# An antibody Fv against a Kocuria helix-turn-helix regulator

The binder covered two neighboring patches on a helix-turn-helix transcriptional regulator from Kocuria. One ran from a charged helix end through a short loop into an alanine-rich helix, and the other comprised a largely nonpolar helix end and the loop beyond it.

Target: MDSPARQPPELNYRAFGVAVGRMRRDRSLTLEGLAAASGVSRQTILNVENNHKTVSLDTAHRLAFALGVPLPELVGHLLEDGT

Starting Fv: VH: QVQLVQSGAEVKKPGSSVKVSCKASGGTFNSPGVSWVRQAPGQGLEWMGWIFPFTGNTNYAQKFQGRVIITADESSNTAYMELNSLKSEDTAVYYCAKGQAYNYYSGSSSYAFALDIWGQGTMVTVSS VL: DIVLTQTPLSLPVSLGDQASISCRSSQSLVDGDVPSTVHWYLQKPGQSPKLLIYKTSNRASGVPDRFSGSGSGTDFTLKISRVEAEDLGVYFCSQLHGGLKLTFGAGTKLELK

Predicted complex (target, then binder):
Amino acid sequence: MDSPARQPPELNYRAFGVAVGRMRRDRSLTLEGLAAASGVSRQTILNVENNHKTVSLDTAHRLAFALGVPLPELVGHLLEDGT
Amino acid sequence: QVQLVQSGAEVKKPGSSVKVSCKASGGTFNSPGVSWVRQAPGQGLEWMGWIFPFTGNTNYAQKFQGRVIITADESSNTAYMELNSLKSEDTAVYYCAKGQAYNYYSGSSSYAFALDIWGQGTMVTVSS
Amino acid sequence: DIVLTQTPLSLPVSLGDQASISCRSSQSLVDGDVPSTVHWYLQKPGQSPKLLIYKTSNRASGVPDRFSGSGSGTDFTLKISRVEAEDLGVYFCSQLHGGLKLTFGAGTKLELK
């Protein structure tokens, strides 16, 4: 008798968005400034930071590169527990 | 560590154009962006504009809007500043500058967007 | 546009003196969620500028602890606790406006009496 398959934890897009916002502000970038640096639209950045929107790998890559952080470090926030 | 090496001094006539190059070596070129800053003899620093090489996006100081073109060639790790319709008051040392590049081993730098790394400067003289 | 006003424009000192340089912005960056900060640079004769202080109070790598920065809003200060000969030159404050524009103050020349 097989046990049900174990499900992975849900990705924490809230923690990811909070981390993006903190890193952006730490670098003195407005939403417009990060958009210019990353090529990600201002509205997409706003949605990532505030609205728990899913993020494509390309979007995360562009944000990580513009913020000057390793992609694994940035996307690792998706695995944070709680809140 | 990233180093910025600029093209040599130039003497230009009024009404002509100049294009100064800025080659990055020893680190990443594409992030953070590259600024161009000039300094007339005996004067202060004047920001002209910048480019984010990764996106090609530019932003120019209002004073230079319409006369300056900043470009980047990712394949050669080189940024360029072209200033058109030169006047005698454009005689200055032209610097490229950028923040500390992403360091693979350090992971991040909180002063990536301060101008930590400067080229040696390029003297452009505009005279008849 | 933001204007950065540095005072004094010239600061004569003796070696060993404390020095203080002011940078005031014409407006705060309270639009948006980005804190107002300034960066400080030293330019010695015949050299490119060098970063001393970033984000108001953080010393860049290799900068001696006799340099300190402070301030908030529109008022920012650079202090040198004991001036040494290598500290002579022109000091510029600078402000990054949202990652889109950069401005410099006019400079403060630190020179011997």
């Amino acid at each position: 008798m097989d046990s049900p398959a174990r499900q992975p934890p849900e990705l924490n897009y809230r923690a990811f968005g909070v981390a993006v916002g903190r890193m952006r502000r730490d670098r003195s970038l407005t939403l417009e400034g990060l958009a210019a640096a990353s090529g990600v639209s201002r509205q997409t950045i706003l949605n990532v930071e505030n609205n728990h929107k899913t993020v494509s790998l390309d979007t995360a890559h562009r944000l990580a590169f513009a913020l000057g952080v390793p992609l694994p470090e940035l996307v690792g926030h998706l695995l944070e527990d709680g809140t | 560590q990233v180093q910025l090496v600029q093209s040599g001094a130039e003497v230009k006539k009024p009404g002509s154009s100049v294009k100064v190059s800025c080659k990055a070596s020893g680190g990443t070129f594409n992030s953070p962006g590259v600024s161009w800053v000039r300094q007339a003899p005996g004067q202060g620093l004047e920001w002209m504009g910048w480019i984010f090489p990764f996106t090609g996006n530019t932003n120019y100081a209002q004073k230079f809007q319409g006369r300056v073109i900043i470009t980047a060639d990712e394949s050669s790790n080189t940024a360029y500043m072209e200033l058109n319709s030169l006047k005698s008051e454009d005689t200055a040392v032209y610097y490229c500058a950028k923040g500390q590049a992403y360091n693979y081993y350090s992971g991040s730098s909180s002063y990536a967007f301060a101008l930590d790394i400067w080229g040696q400067g390029t003297m452009v003289t505009v005279s008849s | 546009d933001i204007v950065l006003t540095q005072t004094p424009l010239s600061l004569p000192v003796s070696l060993g003196d404390q020095a203080s340089i002011s940078c005031r912005s014409s407006q705060s960056l309270v639009d948006g969620d980005v804190p107002s900060t300034v960066h400080w640079y030293l330019q010695k004769p015949g050299q490119s500028p060098k970063l001393l202080i970033y984000k108001t109070s953080n010393r860049a790598s290799g900068v001696p602890d006799r340099f300190s920065g402070s301030g908030s809003g529109t008022d920012f200060t650079l202090k040198i606790s004991r001036v040494e000969a290598e500290d002579l030159g022109v000091y510029f404050c600078s402000q990054l406006h949202g990652g889109l524009k950069l401005t410099f103050g006019a400079g403060t020349k630190l020179e011997l009496k």

All structures and binding outcomes were computational estimates, and none was measured. H: and L: mark the binder's heavy and light chains, each numbered sequentially, while target residues have no prefix. Each variant was built on and compared with the baseline, the best design up to that point.

## CDR-H2 and the helix faces

The first variant combined H:Phe54Tyr, H:Ser108Val and L:Leu100Ile. H:Phe54 had rested against Arg62 and Phe65, H:Ser108 had grazed Gly68 and Val69, and L:Leu100 had lain on Glu32 and Gly33. The set was predicted to destabilize the complex. No reliable pose emerged, leaving the cause unresolved.

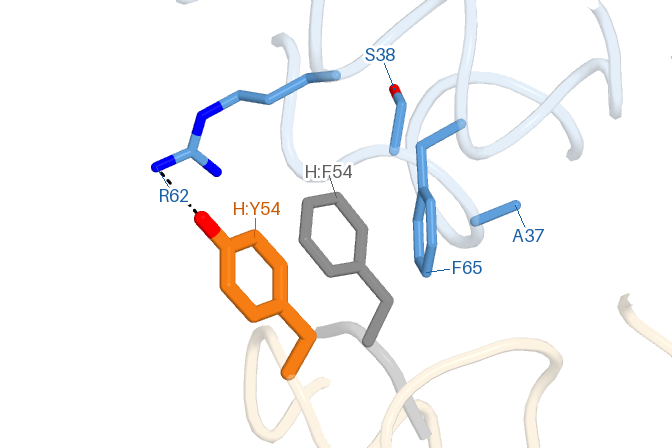
H:Phe54Tyr beside Ala37, Ser38, Arg62 and Phe65, with the old side chain gray, the new one orange and target residues blue. Only one of the repeated predictions is pictured each time, with dashes for its possible hydrogen bonds; some don't hold up in repeat predictions, and the text doesn't count them.

H:Phe52Met replaced a ring that covered Ala36 and Ala37. Predicted stability was essentially unchanged. Methionine kept the Ala37 contact, although H:Thr55 lost its hydrogen bond to the Ala36 backbone. A flexible nonpolar chain apparently served this patch about as well.

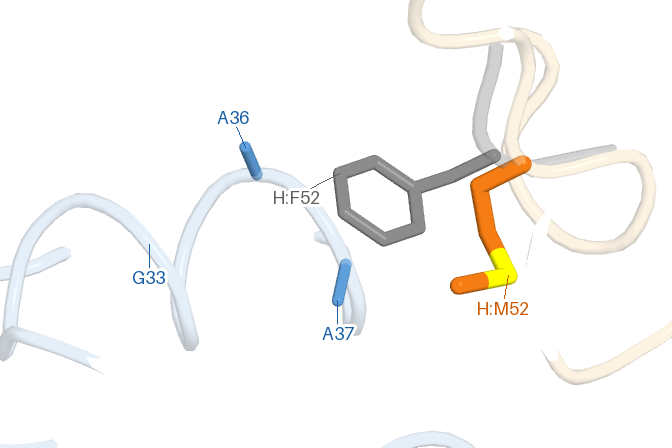
H:Phe52Met with Gly33, Ala36 and Ala37.

## The arginine-rich edge and Leu29

L:Asp33 formed salt bridges with Arg24 and Arg25, though it also sat near the like-charged Glu49. L:Asp33Ser came with H:Ser110Arg, at a light contact with Asp26, and L:Gly98Ser, whose backbone had hydrogen-bonded to Thr30. Together they were predicted to destabilize the complex greatly. Without a dependable pose, the lost charge was only one possible cause.

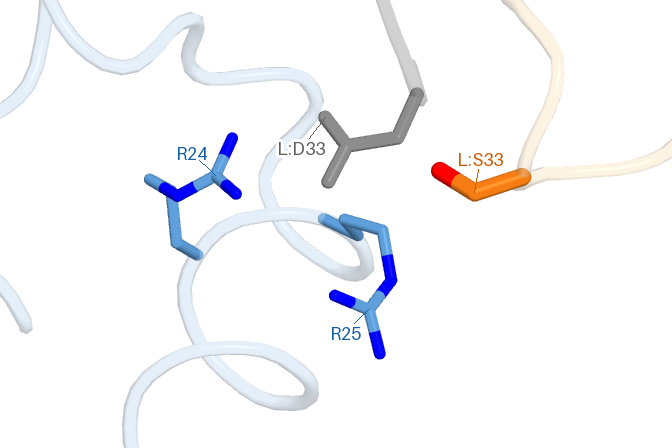
L:Asp33Ser with Arg24 and Arg25.

L:Asp33Ser was next paired with H:Ser108Phe, at the edge of Gly68 and Val69, and L:Leu96Val, which shortened a side chain resting on Ser28. A large destabilization was predicted. The binder could not be placed confidently, and either added bulk or lost contacts might have contributed.

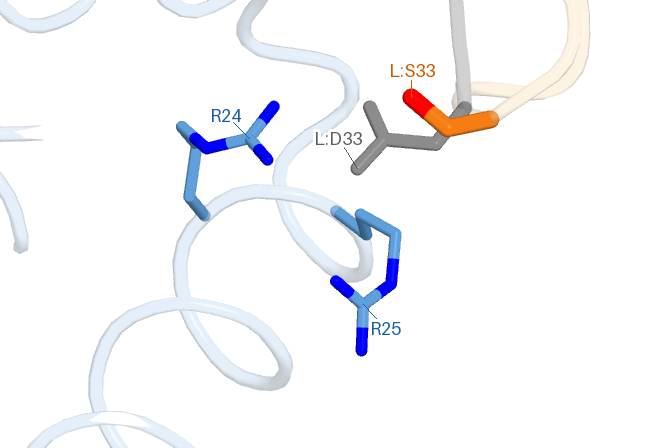
L:Asp33Ser beside Arg24 and Arg25.

H:Phe113Asn removed a CDR-H3 ring that lay against Arg27 and Leu29. The complex was predicted to be about as stable as before. Asparagine only brushed those residues, suggesting that the ring's packing contributed little in this baseline.

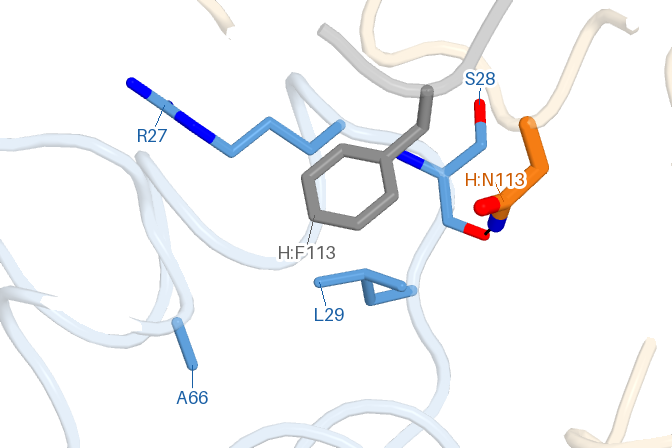
H:Phe113Asn with Arg27, Ser28, Leu29 and Ala66.

Another variant joined L:Asp33Tyr, at the arginine pair, with H:Asn30Leu and L:Gly99Leu. H:Asn30 had touched Phe65, while L:Gly99 had skimmed Ser28, Leu29 and Gly33. These edits were predicted to destabilize the complex severely. No trustworthy pose showed whether the larger, more hydrophobic side chains had crowded the site.

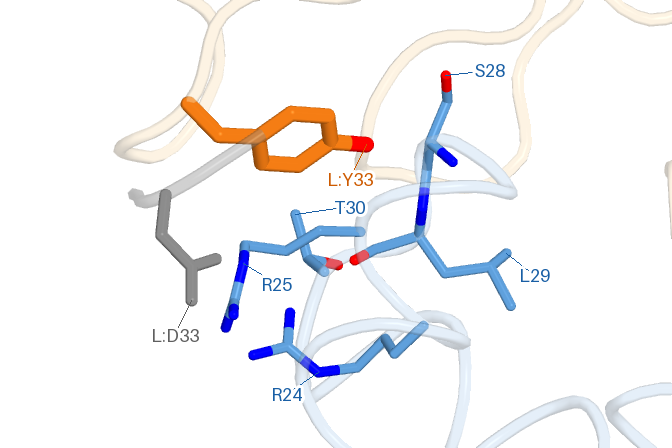
L:Asp33Tyr with Arg24, Arg25, Ser28, Leu29 and Thr30.

L:Asp33Thr, L:Gly99Glu and L:Leu100Ala altered the same arginine partner and glycine, and trimmed the leucine over Glu32 and Gly33. Predicted stability fell sharply, and the pose was uncertain. Every variant lacking L:Asp33 had fared badly, which suggested a role for its charge, but each had carried other edits.

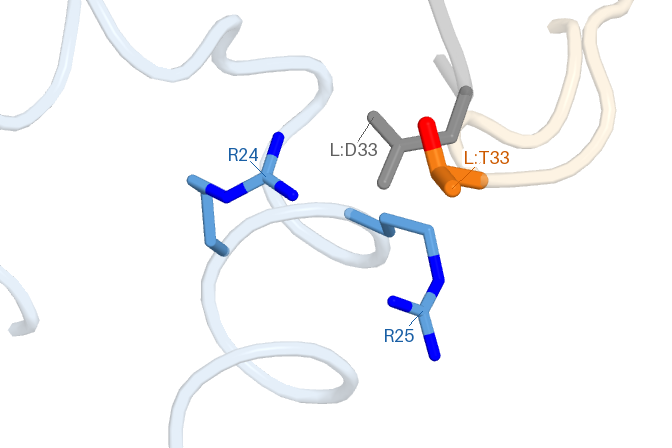
L:Asp33Thr with Arg24 and Arg25.

H:Phe113Tyr added a hydroxyl to the ring on Arg27 and Leu29, while L:Gly32Asp changed a residue with no steady target contact. The pair was predicted to stabilize the complex greatly and became the baseline. Tyrosine kept the packing and hydrogen-bonded to the Ala66 backbone, linking the two patches. L:Asp32 met Thr30 and Leu31, bonding to the latter's backbone. Either edit could have driven the gain, which came despite L:Asp33 losing its salt bridges.

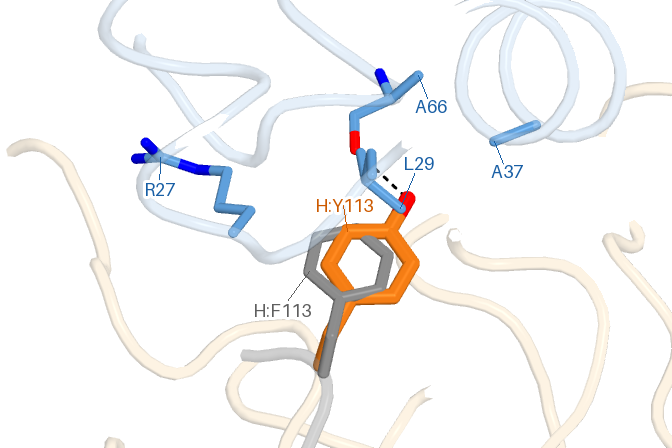
H:Phe113Tyr with Arg27, Leu29, Ala37 and Ala66.

H:Tyr113Ser then removed the ring that touched Arg27 and Leu29 and bonded to Ala66. This edit alone was predicted to destabilize the complex strongly, and it gave no reliable pose. Serine was probably too short to span the patches. Since asparagine had been tolerated earlier, the newer baseline seemed to depend more on this position.

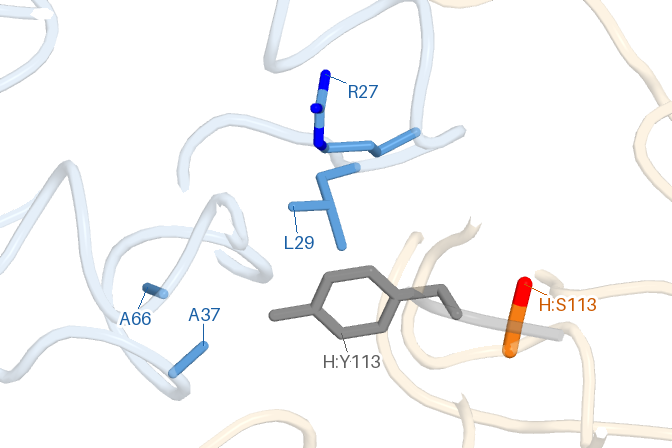
H:Tyr113Ser laid onto the earlier design's pose, with Arg27, Leu29, Ala37 and Ala66.

## The flanks and the Leu67–Gly68 turn

H:Thr55Gln changed a residue that bonded to the Ala36 backbone and touched Ser38. Its companion, L:Pro35Asp, replaced a proline grazing Arg25 and Ser28. The prediction was a less stable complex. Glutamine bonded to the Ser38 backbone instead, and L:Asp35 found no steady partner. L:Asp33 regained its salt bridges, but L:Lys55 lost one with Asp26, so the exchange was apparently unfavorable overall.

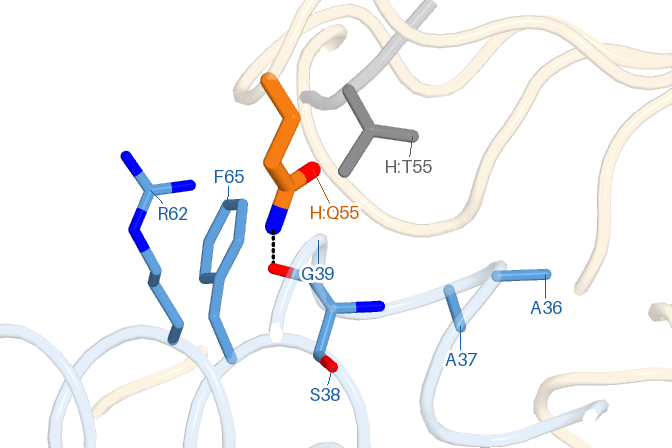
H:Thr55Gln with Ala36, Ala37, Ser38, Gly39, Arg62 and Phe65.

H:Ala112Pro altered a residue that only just reached Leu67. It was predicted to stabilize the complex and was carried forward. Proline settled against Leu67 and Gly68, and its ring may also have stiffened CDR-H3. H:Pro32 gained contact with Ala66 and H:Tyr104 with His61 and Ala64, while H:Asn30 and H:Ser31 loosened from Phe65.

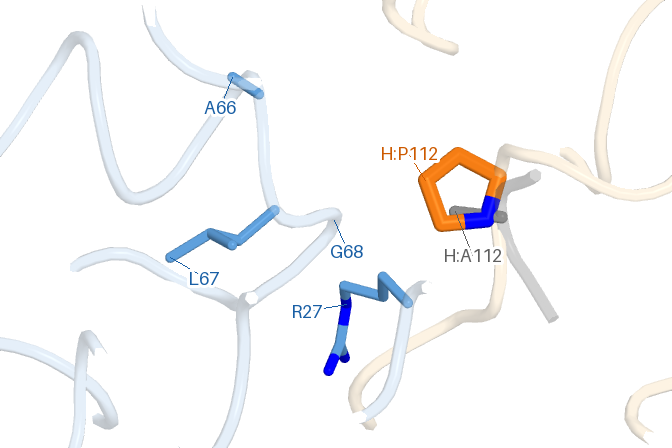
H:Ala112Pro with Arg27, Ala66, Leu67 and Gly68.

H:Pro112Ala reversed that edit at Leu67 and Gly68, alongside L:Gly99Asp, where glycine now made a backbone hydrogen bond with Ser28. The combination was predicted to destabilize the complex substantially. Alanine merely brushed Arg27 and Leu67, and aspartate held no steady contact. Losing both the proline's packing and the backbone bond plausibly explained the drop.

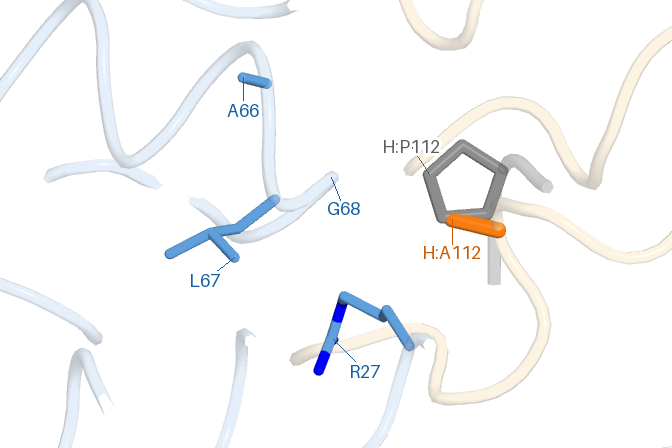
H:Pro112Ala with Arg27, Ala66, Leu67 and Gly68.

H:Pro112Val, at the same turn, came with L:Asp32Thr and L:Val34Thr. L:Asp32 no longer touched the target steadily, and L:Val34 rested on Ser28. A steep loss of stability was predicted. The light-chain positions kept their contact pattern, but H:Val112 reached only Gly68, and H:Ser109 and H:Ser110 lost hydrogen bonds to Glu73 and Arg27, respectively. This hinted at a disturbed CDR-H3, though no edit was isolated.

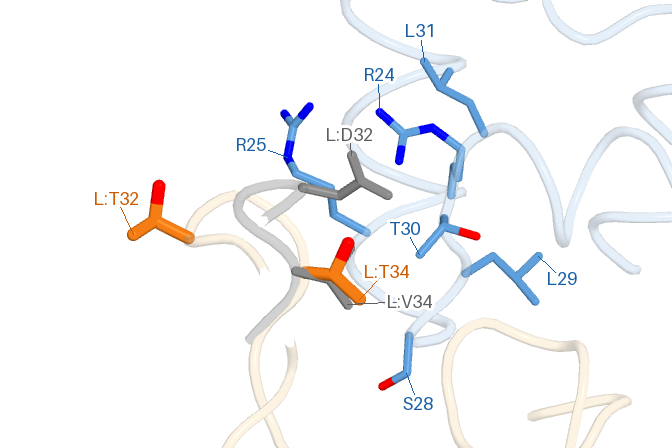
L:Val34Thr and L:Asp32Thr with Arg24, Arg25, Ser28, Leu29, Thr30 and Leu31.

H:Asn30Glu changed a marginal contact with Phe65, and H:Ser109Gly removed a side chain that touched Val69 and bonded to Glu73. Little change in stability was predicted. Glutamate remained peripheral and glycine disengaged. H:Tyr111 gained a bond to the Asp26 backbone, perhaps offsetting this and other CDR-H3 losses.

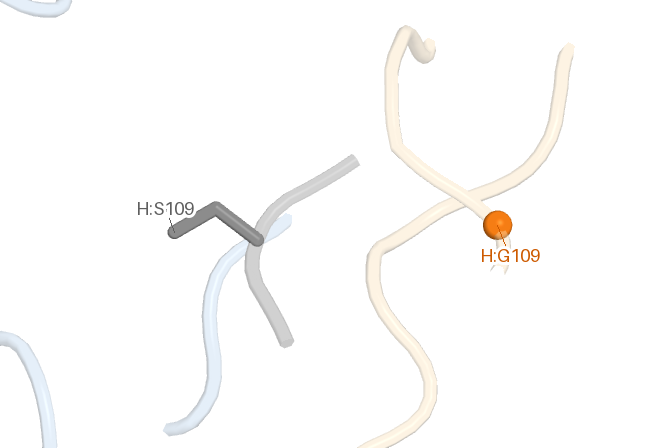
H:Ser109Gly with the old binder laid onto the new pose and no target residue close enough to draw.

## The Arg25–Thr30 stretch and neighboring CDR-H3

L:Asp32Ser, L:Pro35Glu and L:Gly99Ser changed, respectively, a residue without steady contacts, a proline against Arg25, and the glycine bonded to Ser28. They were predicted to stabilize the complex, making this the new baseline. L:Glu35 touched Asp26 and used its backbone to bond with Arg25 and Ser28, whereas L:Ser32 stayed free and L:Ser99 made only glancing contacts. Replacing proline freed a backbone NH, which may have helped. However, aspartate had made no such bonds there earlier, and the credit belonged to the three edits jointly.

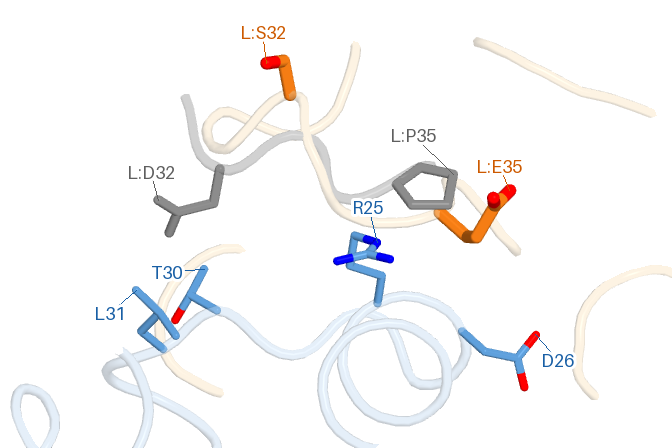
L:Pro35Glu and L:Asp32Ser with Arg25, Asp26, Thr30 and Leu31.

H:Asn103Asp and L:Ser32Asp put acids at two positions lacking steady target contacts. The predicted effect was neutral. H:Asp103 grazed Pro70 and L:Asp32 met Thr30, while L:Asp33 lost its salt bridge with Arg24. The gains and losses appeared to cancel.

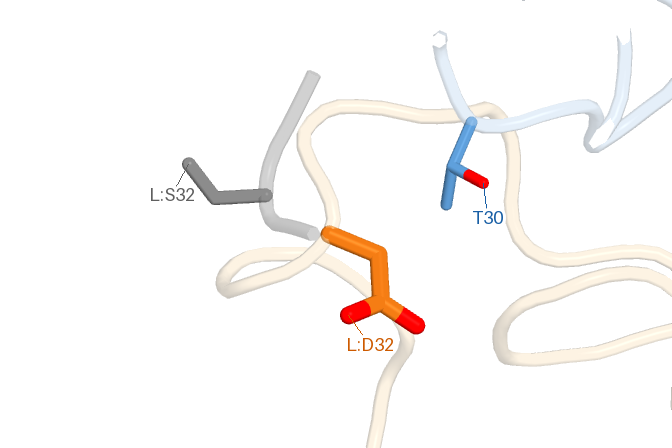
L:Ser32Asp near Thr30, with the old binder laid onto the new pose.

L:Leu96Asp replaced the leucine resting on Ser28. It was predicted to destabilize the complex. Aspartate made no lasting contact, and L:Glu35 lost its backbone bond to Arg25. A short, charged side chain was probably a poor substitute for nonpolar packing against this loop.

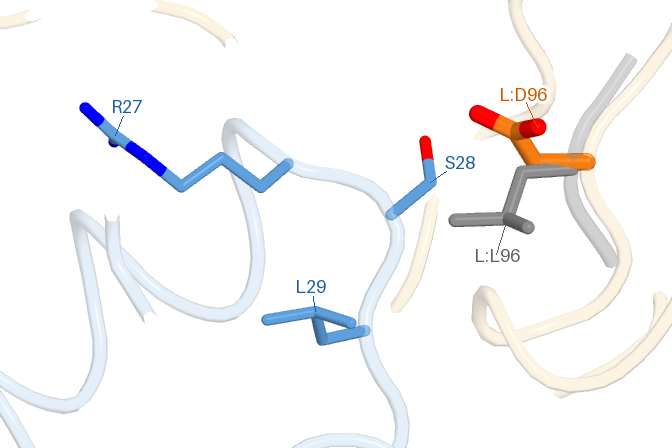
L:Leu96Asp with Arg27, Ser28 and Leu29.

H:Pro112Arg exchanged the ring on Leu67 and Gly68 for a long, positive side chain. The complex was predicted to be far less stable, and no dependable pose was found. Crowding, repulsion from Arg27 or lost loop rigidity could each have contributed.

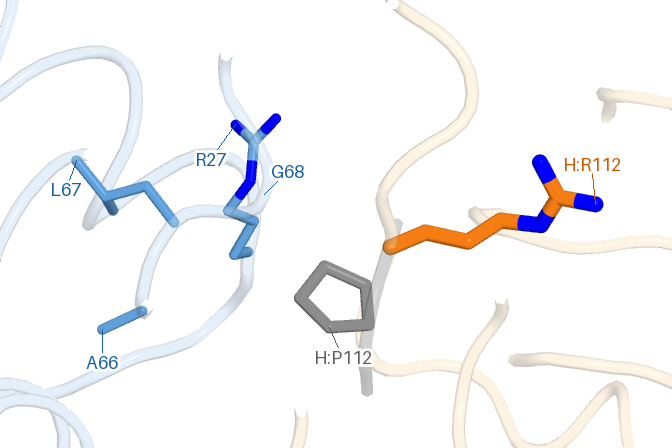
H:Pro112Arg laid onto the earlier design's pose, with Arg27, Ala66, Leu67 and Gly68.

## The whole interface

The best design differed from the start by H:Ala112Pro, H:Phe113Tyr, L:Gly32Ser, L:Pro35Glu and L:Gly99Ser. Its complex was confidently modelled and predicted to be far more stable than the original.

Final Fv: VH: QVQLVQSGAEVKKPGSSVKVSCKASGGTFNSPGVSWVRQAPGQGLEWMGWIFPFTGNTNYAQKFQGRVIITADESSNTAYMELNSLKSEDTAVYYCAKGQAYNYYSGSSSYPYALDIWGQGTMVTVSS VL: DIVLTQTPLSLPVSLGDQASISCRSSQSLVDSDVESTVHWYLQKPGQSPKLLIYKTSNRASGVPDRFSGSGSGTDFTLKISRVEAEDLGVYFCSQLHGSLKLTFGAGTKLELK

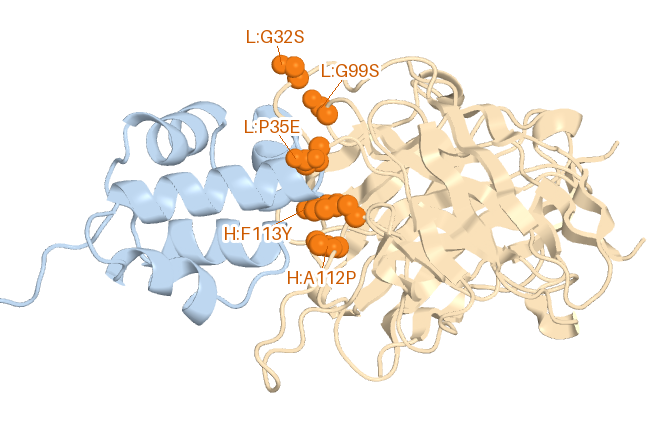
The final complex, with the target pale blue, the binder pale orange and side chains that differ from the start as orange spheres.

The predictions favored a CDR-H3 that tied the two patches together, with compact, rigid H:Pro112 against Leu67 and Gly68, and H:Tyr113 reaching from Leu29 to the Ala66 backbone. They also favored nonpolar L:Leu96 against Ser28. Support came from combined edits for L:Glu35 bonding through its backbone along Arg25 to Ser28, and for an acid at L:33, although the latter's salt bridges came and went.

In the final model, CDR-H2 covered Ala37 and Phe65 with nonpolar side chains and bonded to the Ala36 backbone through H:Thr55 and H:Asn57, while L:Lys55 paired with Asp26. Methionine at H:52 had been tolerated, and extra acids at the rim brought no predicted gain. The clearest things to avoid, by these predictions, were arginine at H:112, serine at H:113 and aspartate at L:96.